Client: The target is a stress-response A/B barrel domain-containing protein from Micrococcales: MSLRHIVLWRLDADDADTRALHAEELRTRLEGLQDVIPEIDSIQVGPNVAFPGANWDVALVSEFADAEALERYIVHPAHQEVVEFVRSVTKDRAAIDVPL

The starting nanobody is: EVQLVESGGGLVQPGGSLRLSCAASGRTDLINVYAWYRQAPGKGRELVAGINRDGGTVYADSVKGRFTISRDNAKNTLYLQMNSLRPEDTAVYYCAASLLGGGGNVEGWDWDMHYWGQGTLVTVSS

Predicted structure:
Amino acid sequence: MSLRHIVLWRLDADDADTRALHAEELRTRLEGLQDVIPEIDSIQVGPNVAFPGANWDVALVSEFADAEALERYIVHPAHQEVVEFVRSVTKDRAAIDVPL
Amino acid sequence: EVQLVESGGGLVQPGGSLRLSCAASGRTDLINVYAWYRQAPGKGRELVAGINRDGGTVYADSVKGRFTISRDNAKNTLYLQMNSLRPEDTAVYYCAASLLGGGGNVEGWDWDMHYWGQGTLVTVSS
Repeated sequence: MSLRHIVLWRLDADDADTRALHAEELRTRLEGLQDVIPEIDSIQVGPNVAFPGANWDVALVSEFADAEALERYIVHPAHQEVVEFVRSVTKDRAAIDVPL
Repeated sequence: EVQLVESGGGLVQPGGSLRLSCAASGRTDLINVYAWYRQAPGKGRELVAGINRDGGTVYADSVKGRFTISRDNAKNTLYLQMNSLRPEDTAVYYCAASLLGGGGNVEGWDWDMHYWGQGTLVTVSS
């Protein structure tokens, strides 16, 4: 069954320019995985634009053909390298996987 | 799917030692991080120690120098050697595993564990 993988992050930096830079780099690196990980049916990453401080800072919304495809994405070497960057610029994460 | 089963918990006096084991079965080839967590009565669950596929380790400050995480890849078994036990180490200890990796770093892994054991109780009391 197809599923939607949704991840939210809170950015670690305090100043607005650094936060914007890190959010854009998260988008570029994560969306770029679609070029090298065929299991990704769709992936979109973007920053929060409403209720700063109350809302999370960056969201990923992605779709996979099934749970096995999601697992192959998670363990893919290219994804593992991006996760290292993600952890270096974020301080909190939440995730949910829902059926399409 | 991965299953984790802990063993080795029990009652021990302050200053004593225990070794916890966690047998992993199933698709263990997908696991990037193994960890031990603990939960004391009335407290939240906290990371005790973690080990990634490359052998990098992390420890909670409260256990550094006293606890050692290790694994035997041939047996798919994770260990926690606990020395110099204190009453505040009393908790249910959980084995956990994650599909997410971070290269050689295990910092901040307490949010992303995909698989959990049922826990084993450690009581440190005179």

Consultant: Every structure and binding effect we discuss is computed rather than measured.

Client: Numbering sequentially along each chain, what happens with the binder substitutions Asn32Lys in CDR1 and Trp111Gln and Tyr115Asn in CDR3?

Consultant: The starting design has no reliable placement on the target, so the old residues have no assignable contacts. Predicted affinity is lower. The variant's placement is also uncertain; losing two aromatic rings may cost useful packing surface.

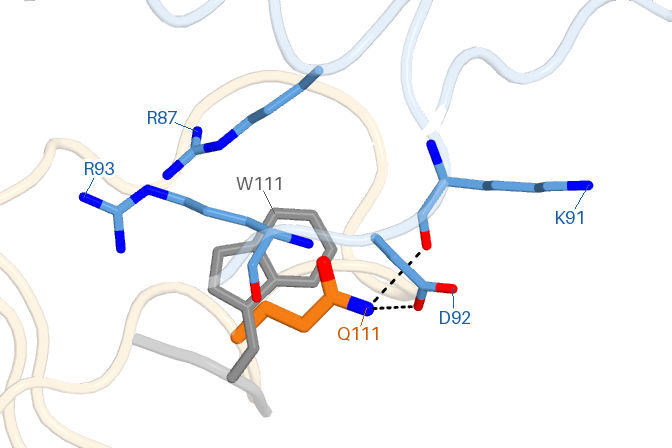
Binder Trp111Gln with target Arg87, Lys91, Asp92 and Arg93, showing the old side chain in gray, the new in orange and target residues in blue. Each close-up shows one of several predicted models, with close polar atoms joined by dashes; the text counts only contacts that most of the models share.

Client: What about Leu99Lys, Gly102Glu and Trp111Pro, all in CDR3?

Consultant: Their original partners are unknown. The variant is predicted to destabilize the complex. No clear interface emerges, though the new charges and a rigid proline could alter the loop's shape.

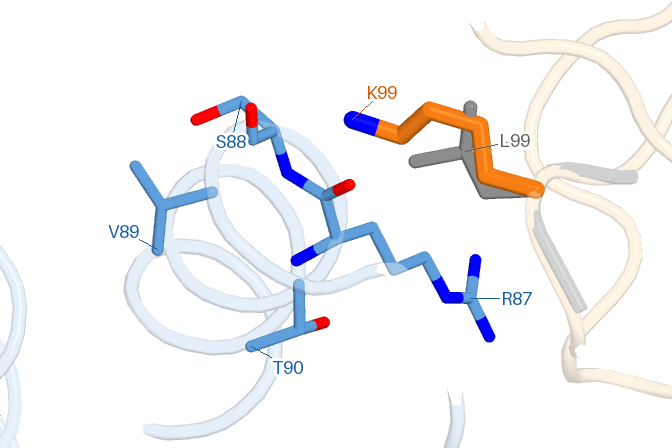
Binder Leu99Lys, with the old binder overlaid on the new pose, near target Arg87, Ser88, Val89 and Thr90.

Client: And Leu30Phe alone?

Consultant: This CDR1 leucine has no established contact. With the larger, aromatic side chain, predicted affinity is lower. The pose remains unresolved, so contacts cannot say why.

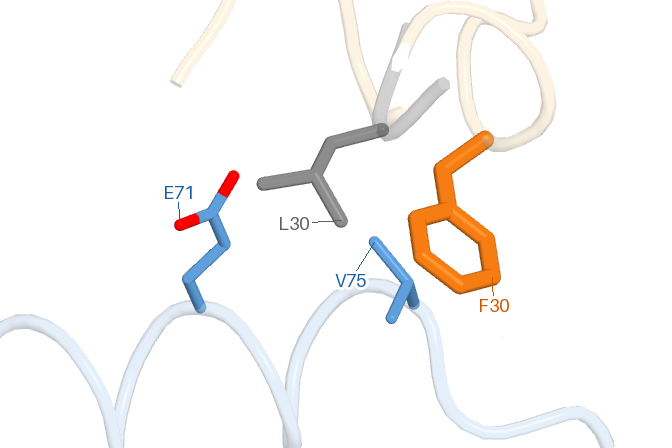
Binder Leu30Phe with target Glu71 and Val75.

Client: How does Tyr115Arg fare?

Consultant: The tyrosine ends CDR3, with no partner yet defined. Arginine is predicted to destabilize the complex. There is still no trustworthy pose, but a flexible, charged chain may be a poor substitute for the ring.

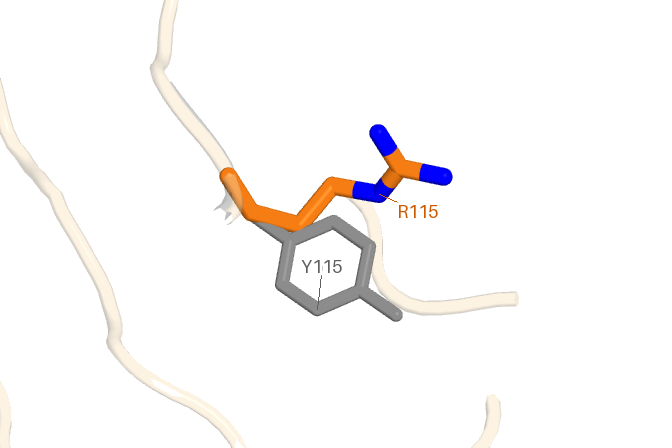
Binder Tyr115Arg in overlaid poses, with no target residue near enough to draw.

Client: What does Asn105His do?

Consultant: This CDR3 asparagine also lacks a known partner. Predicted affinity is essentially unchanged, and histidine brings no definite contacts. The starting design remains the running best.

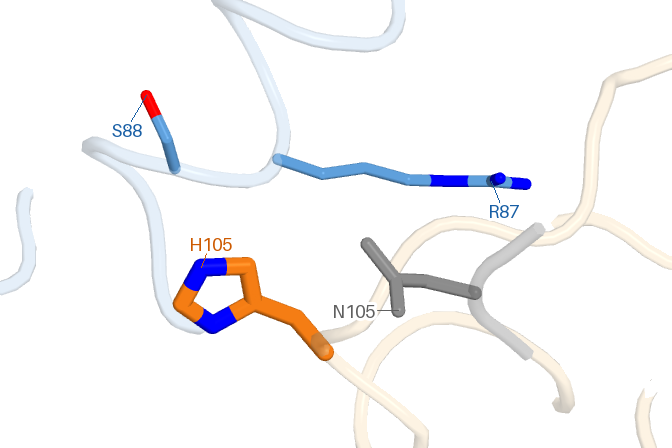
Binder Asn105His in overlaid poses, with target Arg87 and Ser88.

Client: Suppose we combine Leu100Asp, Glu107Tyr and Asp112Leu?

Consultant: None of these CDR3 residues can be placed against the target. Together, the substitutions are predicted to destabilize the complex. They rearrange the loop's acidic and hydrophobic groups, but no dependable pose shows which change matters.

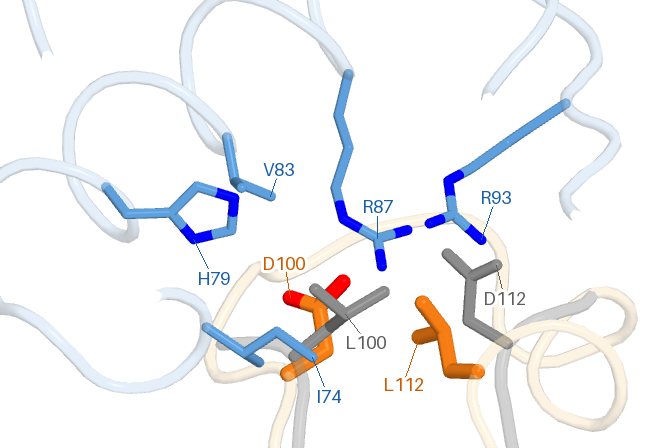
Binder Leu100Asp and Asp112Leu with target Ile74, His79, Val83, Arg87 and Arg93.

Client: What about Leu99Val, Gly101His and Asp112Arg?

Consultant: Again, the old CDR3 contacts are undefined. Predicted affinity comes out lower. The variant shortens a hydrophobic side chain, replaces a flexible glycine and reverses a charge, and its uncertain placement offers no explanation.

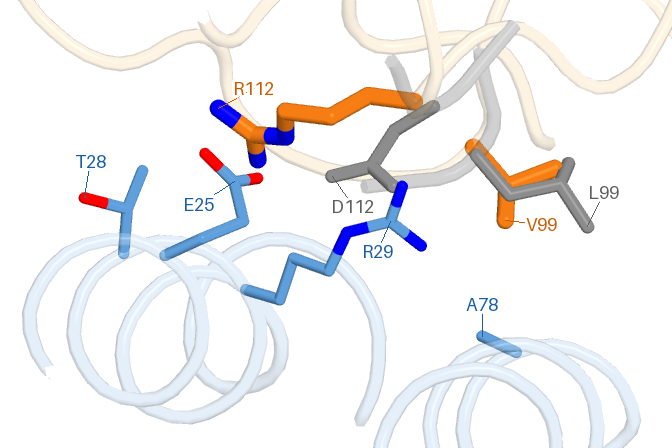
Binder Leu99Val and Asp112Arg in overlaid poses, with target Glu25, Thr28, Arg29 and Ala78.

Client: And Leu99Gln, Leu100Asp and Trp111Asp?

Consultant: These replace three hydrophobic CDR3 residues, whose partners are unknown, with polar or acidic ones. The prediction is a destabilized complex. No firm pose appears, and the loop plausibly has less nonpolar surface to bury.

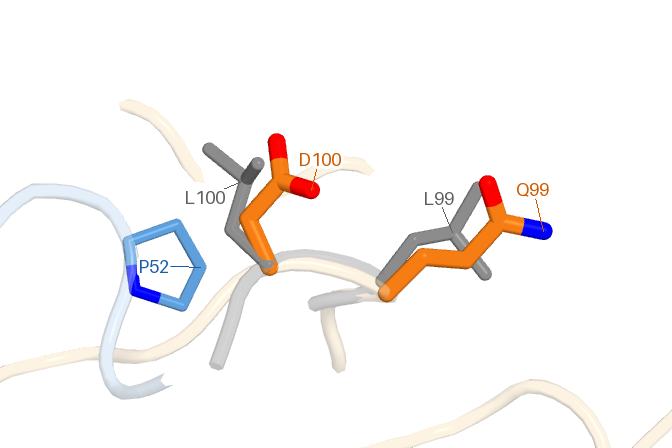
Binder Leu100Asp and Leu99Gln in overlaid poses, with target Pro52.

Client: What comes of Leu30Met, Leu99Trp and Asp112His?

Consultant: The original residues, in CDR1 and CDR3, have no settled contacts. This variant has lower predicted affinity. Its placement is doubtful too, leaving the cause open.

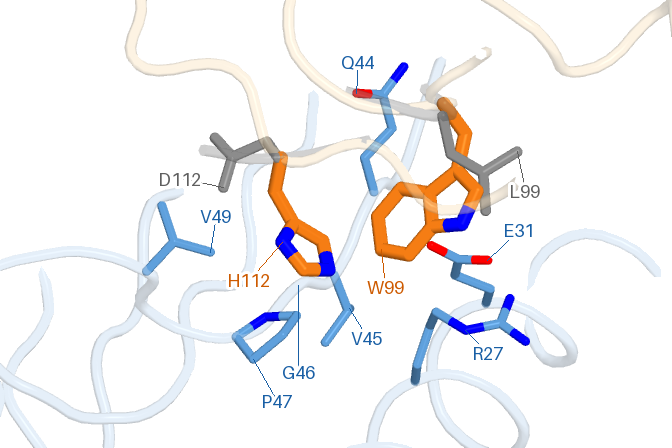
Binder Leu99Trp and Asp112His in overlaid poses, with target residues including Arg27, Glu31, Gln44 and Val49.

Client: How about Tyr115Asn by itself?

Consultant: The tyrosine's partner is still undefined. Asparagine is predicted to destabilize the complex, so the start stays the running best. No contacts explain this, but the similar result with arginine suggests that tyrosine's ring or hydroxyl is useful.

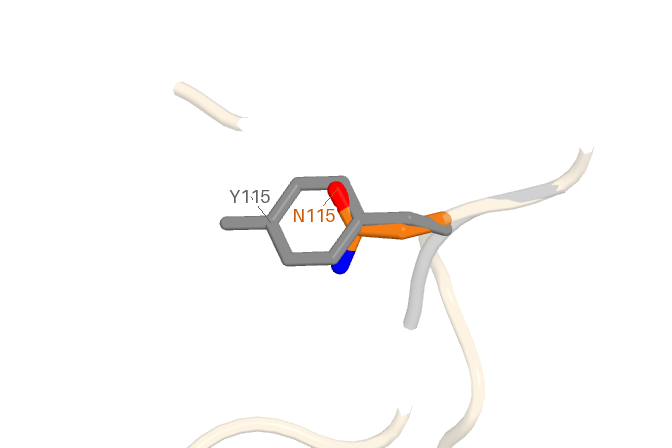
Binder Tyr115Asn in overlaid poses, with no target residue close enough to show.

Client: What happens with Gly101Arg?

Consultant: This CDR3 glycine has no side chain and no known contact. Predicted affinity is far higher, and the variant becomes the running best. The binder now takes a defined pose, in which Arg101 forms a salt bridge with target Glu84 while its backbone hydrogen-bonds to target Gln80 and Arg87. The long, positive side chain probably anchors the loop by reaching an acidic group on this helical face.

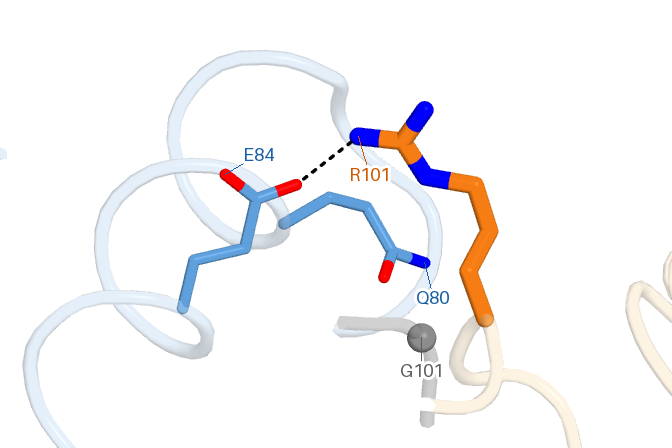
Binder Gly101Arg with target Gln80 and Glu84.

Client: With Arg101 carried forward, what does Leu100Ile do?

Consultant: Binder Leu100 rests against target Ile74 and Val83, a hydrophobic patch. The substitution is predicted to destabilize the complex and is not kept. Isoleucine touches the same two residues, so the contacts do not explain the loss. Branching closer to the backbone may fit less comfortably in this version of the loop.

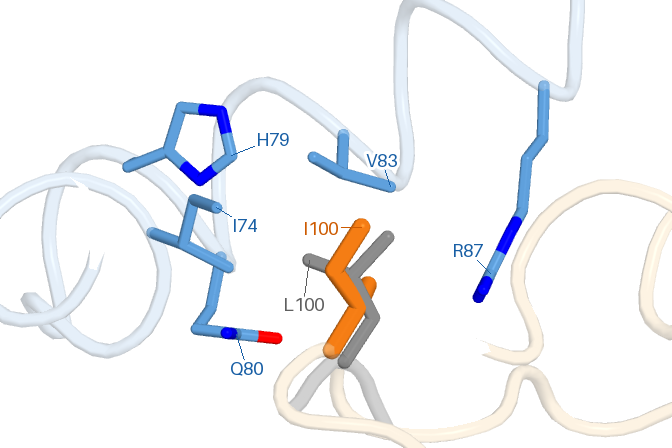
Binder Leu100Ile with target Ile74, His79, Gln80, Val83 and Arg87.

Client: And Leu100Ile together with Asn105Asp and Gly108Lys?

Consultant: In the running best, Leu100 lies on that patch, Asn105 has no lasting target contact, and Gly108 only grazes target Arg87. The combination is predicted to stabilize the complex greatly, and all three substitutions join Arg101 in the running best.

Ile100 keeps the same partners, and Asp105 just brushes target Arg87. Lys108 lies against Arg87 and hydrogen-bonds to the target backbone at Arg87 and Thr90. Binder Trp111 gains packing against target Thr90 and a hydrogen bond from its own backbone to target Arg93. Meanwhile, binder Leu99 loses contact with target Glu71, and Arg101 loses its backbone bond to target Arg87.

Lysine's long chain and terminal amine suit reaching backbone carbonyls, so it may fasten a second part of the loop. Since Leu100Ile alone is unfavorable, the gain likely depends on one or both of its companions, which this variant cannot separate.

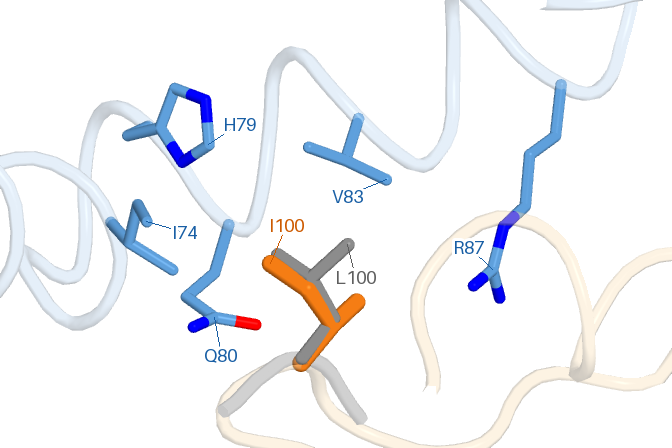
Binder Leu100Ile in the combined variant, with target Ile74, His79, Gln80, Val83 and Arg87.

Client: From there, what about Leu99Pro, Asp105Asn and His114Gln?

Consultant: Binder Leu99 nestles against target Ile74 and Val75, and its backbone hydrogen-bonds to Gln80. Asp105 and His114 lightly touch target Arg87 and Ile74, respectively. Predicted affinity is much lower.

Pro99 keeps the Ile74 and Gln80 contacts but loses Val75, Asn105 presses against Arg87, and Gln114 still skims Ile74. Two salt bridges disappear: binder Arg101 to target Glu84, and binder Asp112 to target Arg93. Proline may distort the loop, or removing the charge at 105 may shift it, but neither effect is isolated.

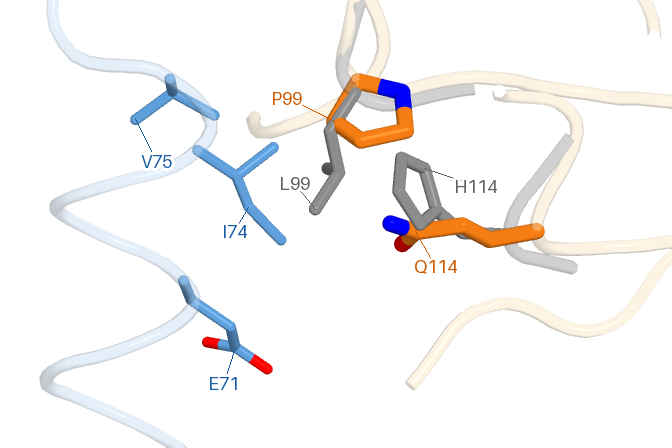
Binder Leu99Pro and His114Gln with target Glu71, Ile74 and Val75.

Client: How does Lys108His compare with the running best?

Consultant: Lys108 lies along target Arg87 and bonds to the backbone of Arg87 and Thr90. Histidine is predicted to destabilize the complex severely. It retains those contacts, and Arg101 regains its backbone bond to target Arg87. However, binder Trp111 comes away from Arg87, and binder Asp112 loses its salt bridge to target Arg93. Lysine's reach or positive charge therefore seems to support the neighboring contacts in a way that a shorter, mostly neutral ring cannot.

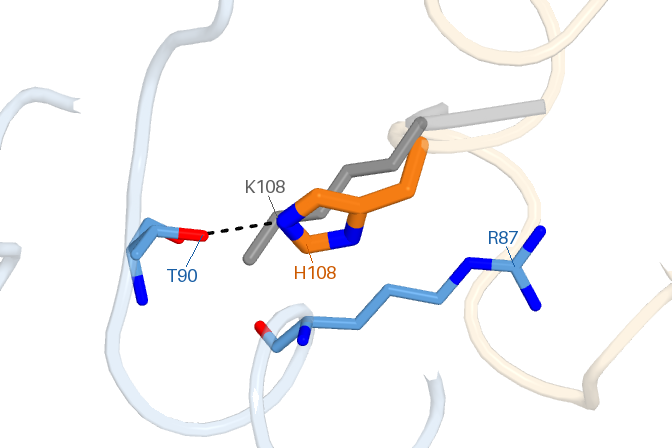
Binder Lys108His with target Arg87 and Thr90.

Client: What about Arg101Ser, Asp105Arg and Trp109Met?

Consultant: Arg101 pairs with target Glu84 and meets Gln80 through both packing and a backbone hydrogen bond. Asp105 and Trp109 make only glancing contact with target Arg87. Here predicted affinity is far lower.

Ser101 bonds through its backbone to target Gln80 and Arg87 but cannot form the salt bridge. Arg105 sits against Arg87, Met109 has no persistent contact, and binder Trp111 loses its packing there. Binder Leu99, Ile100 and Gly102 gain contacts with target Glu71, Gln80 and Arg87, respectively, which apparently do not compensate. The missing salt bridge and a positive charge beside Arg87 are both plausible causes.

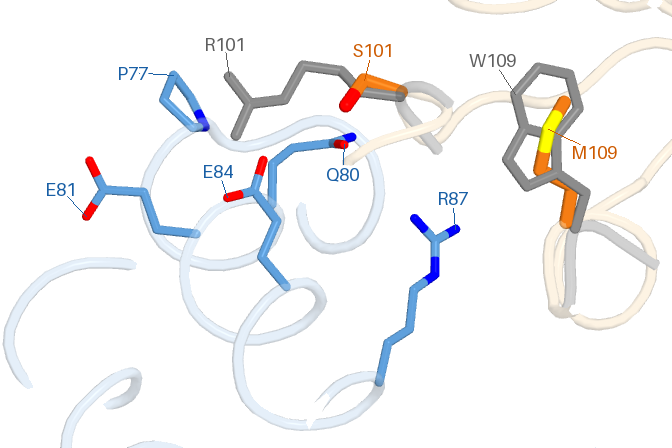
Binder Arg101Ser and Trp109Met with target Pro77, Gln80, Glu81, Glu84 and Arg87.

Client: Which design is best overall?

Consultant: The one carrying Leu100Ile, Gly101Arg, Asn105Asp and Gly108Lys has far higher predicted affinity than the start, with a confidently modelled interface. Its sequence is: EVQLVESGGGLVQPGGSLRLSCAASGRTDLINVYAWYRQAPGKGRELVAGINRDGGTVYADSVKGRFTISRDNAKNTLYLQMNSLRPEDTAVYYCAASLIRGGGDVEKWDWDMHYWGQGTLVTVSS

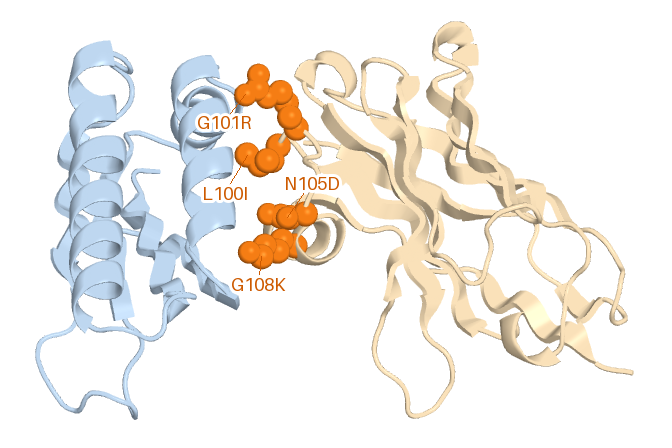
The whole final complex, with the target in pale blue, the binder in pale orange and side chains that differ from the start as orange spheres.

Client: What does this target want from a binder?

Consultant: The predictions favor a CDR3 that combines hydrophobic packing with long, charged side chains. The clearest preferences are arginine at 101, pairing with target Glu84, and lysine at 108, reaching the target backbone at Arg87 and Thr90. Aliphatic residues at binder positions 99 and 100 cover target Ile74, Val75 and Val83, while the loop's backbone bonds to Gln80.

In the final model, the broad ring of binder Trp111 spans target Arg87 and Thr90 through Arg93, and acidic binder Asp112 bridges to both of those arginines. Binder Arg27 and Tyr115 engage target Glu71 by a salt bridge and a hydrogen bond, respectively.

The predictions disfavor histidine at 108, phenylalanine at 30, and arginine or asparagine at 115. Combined variants also argue, less directly, against proline or polar residues at 99 and 111, aspartate at 100, and removing the charges at 101, 105 or 112.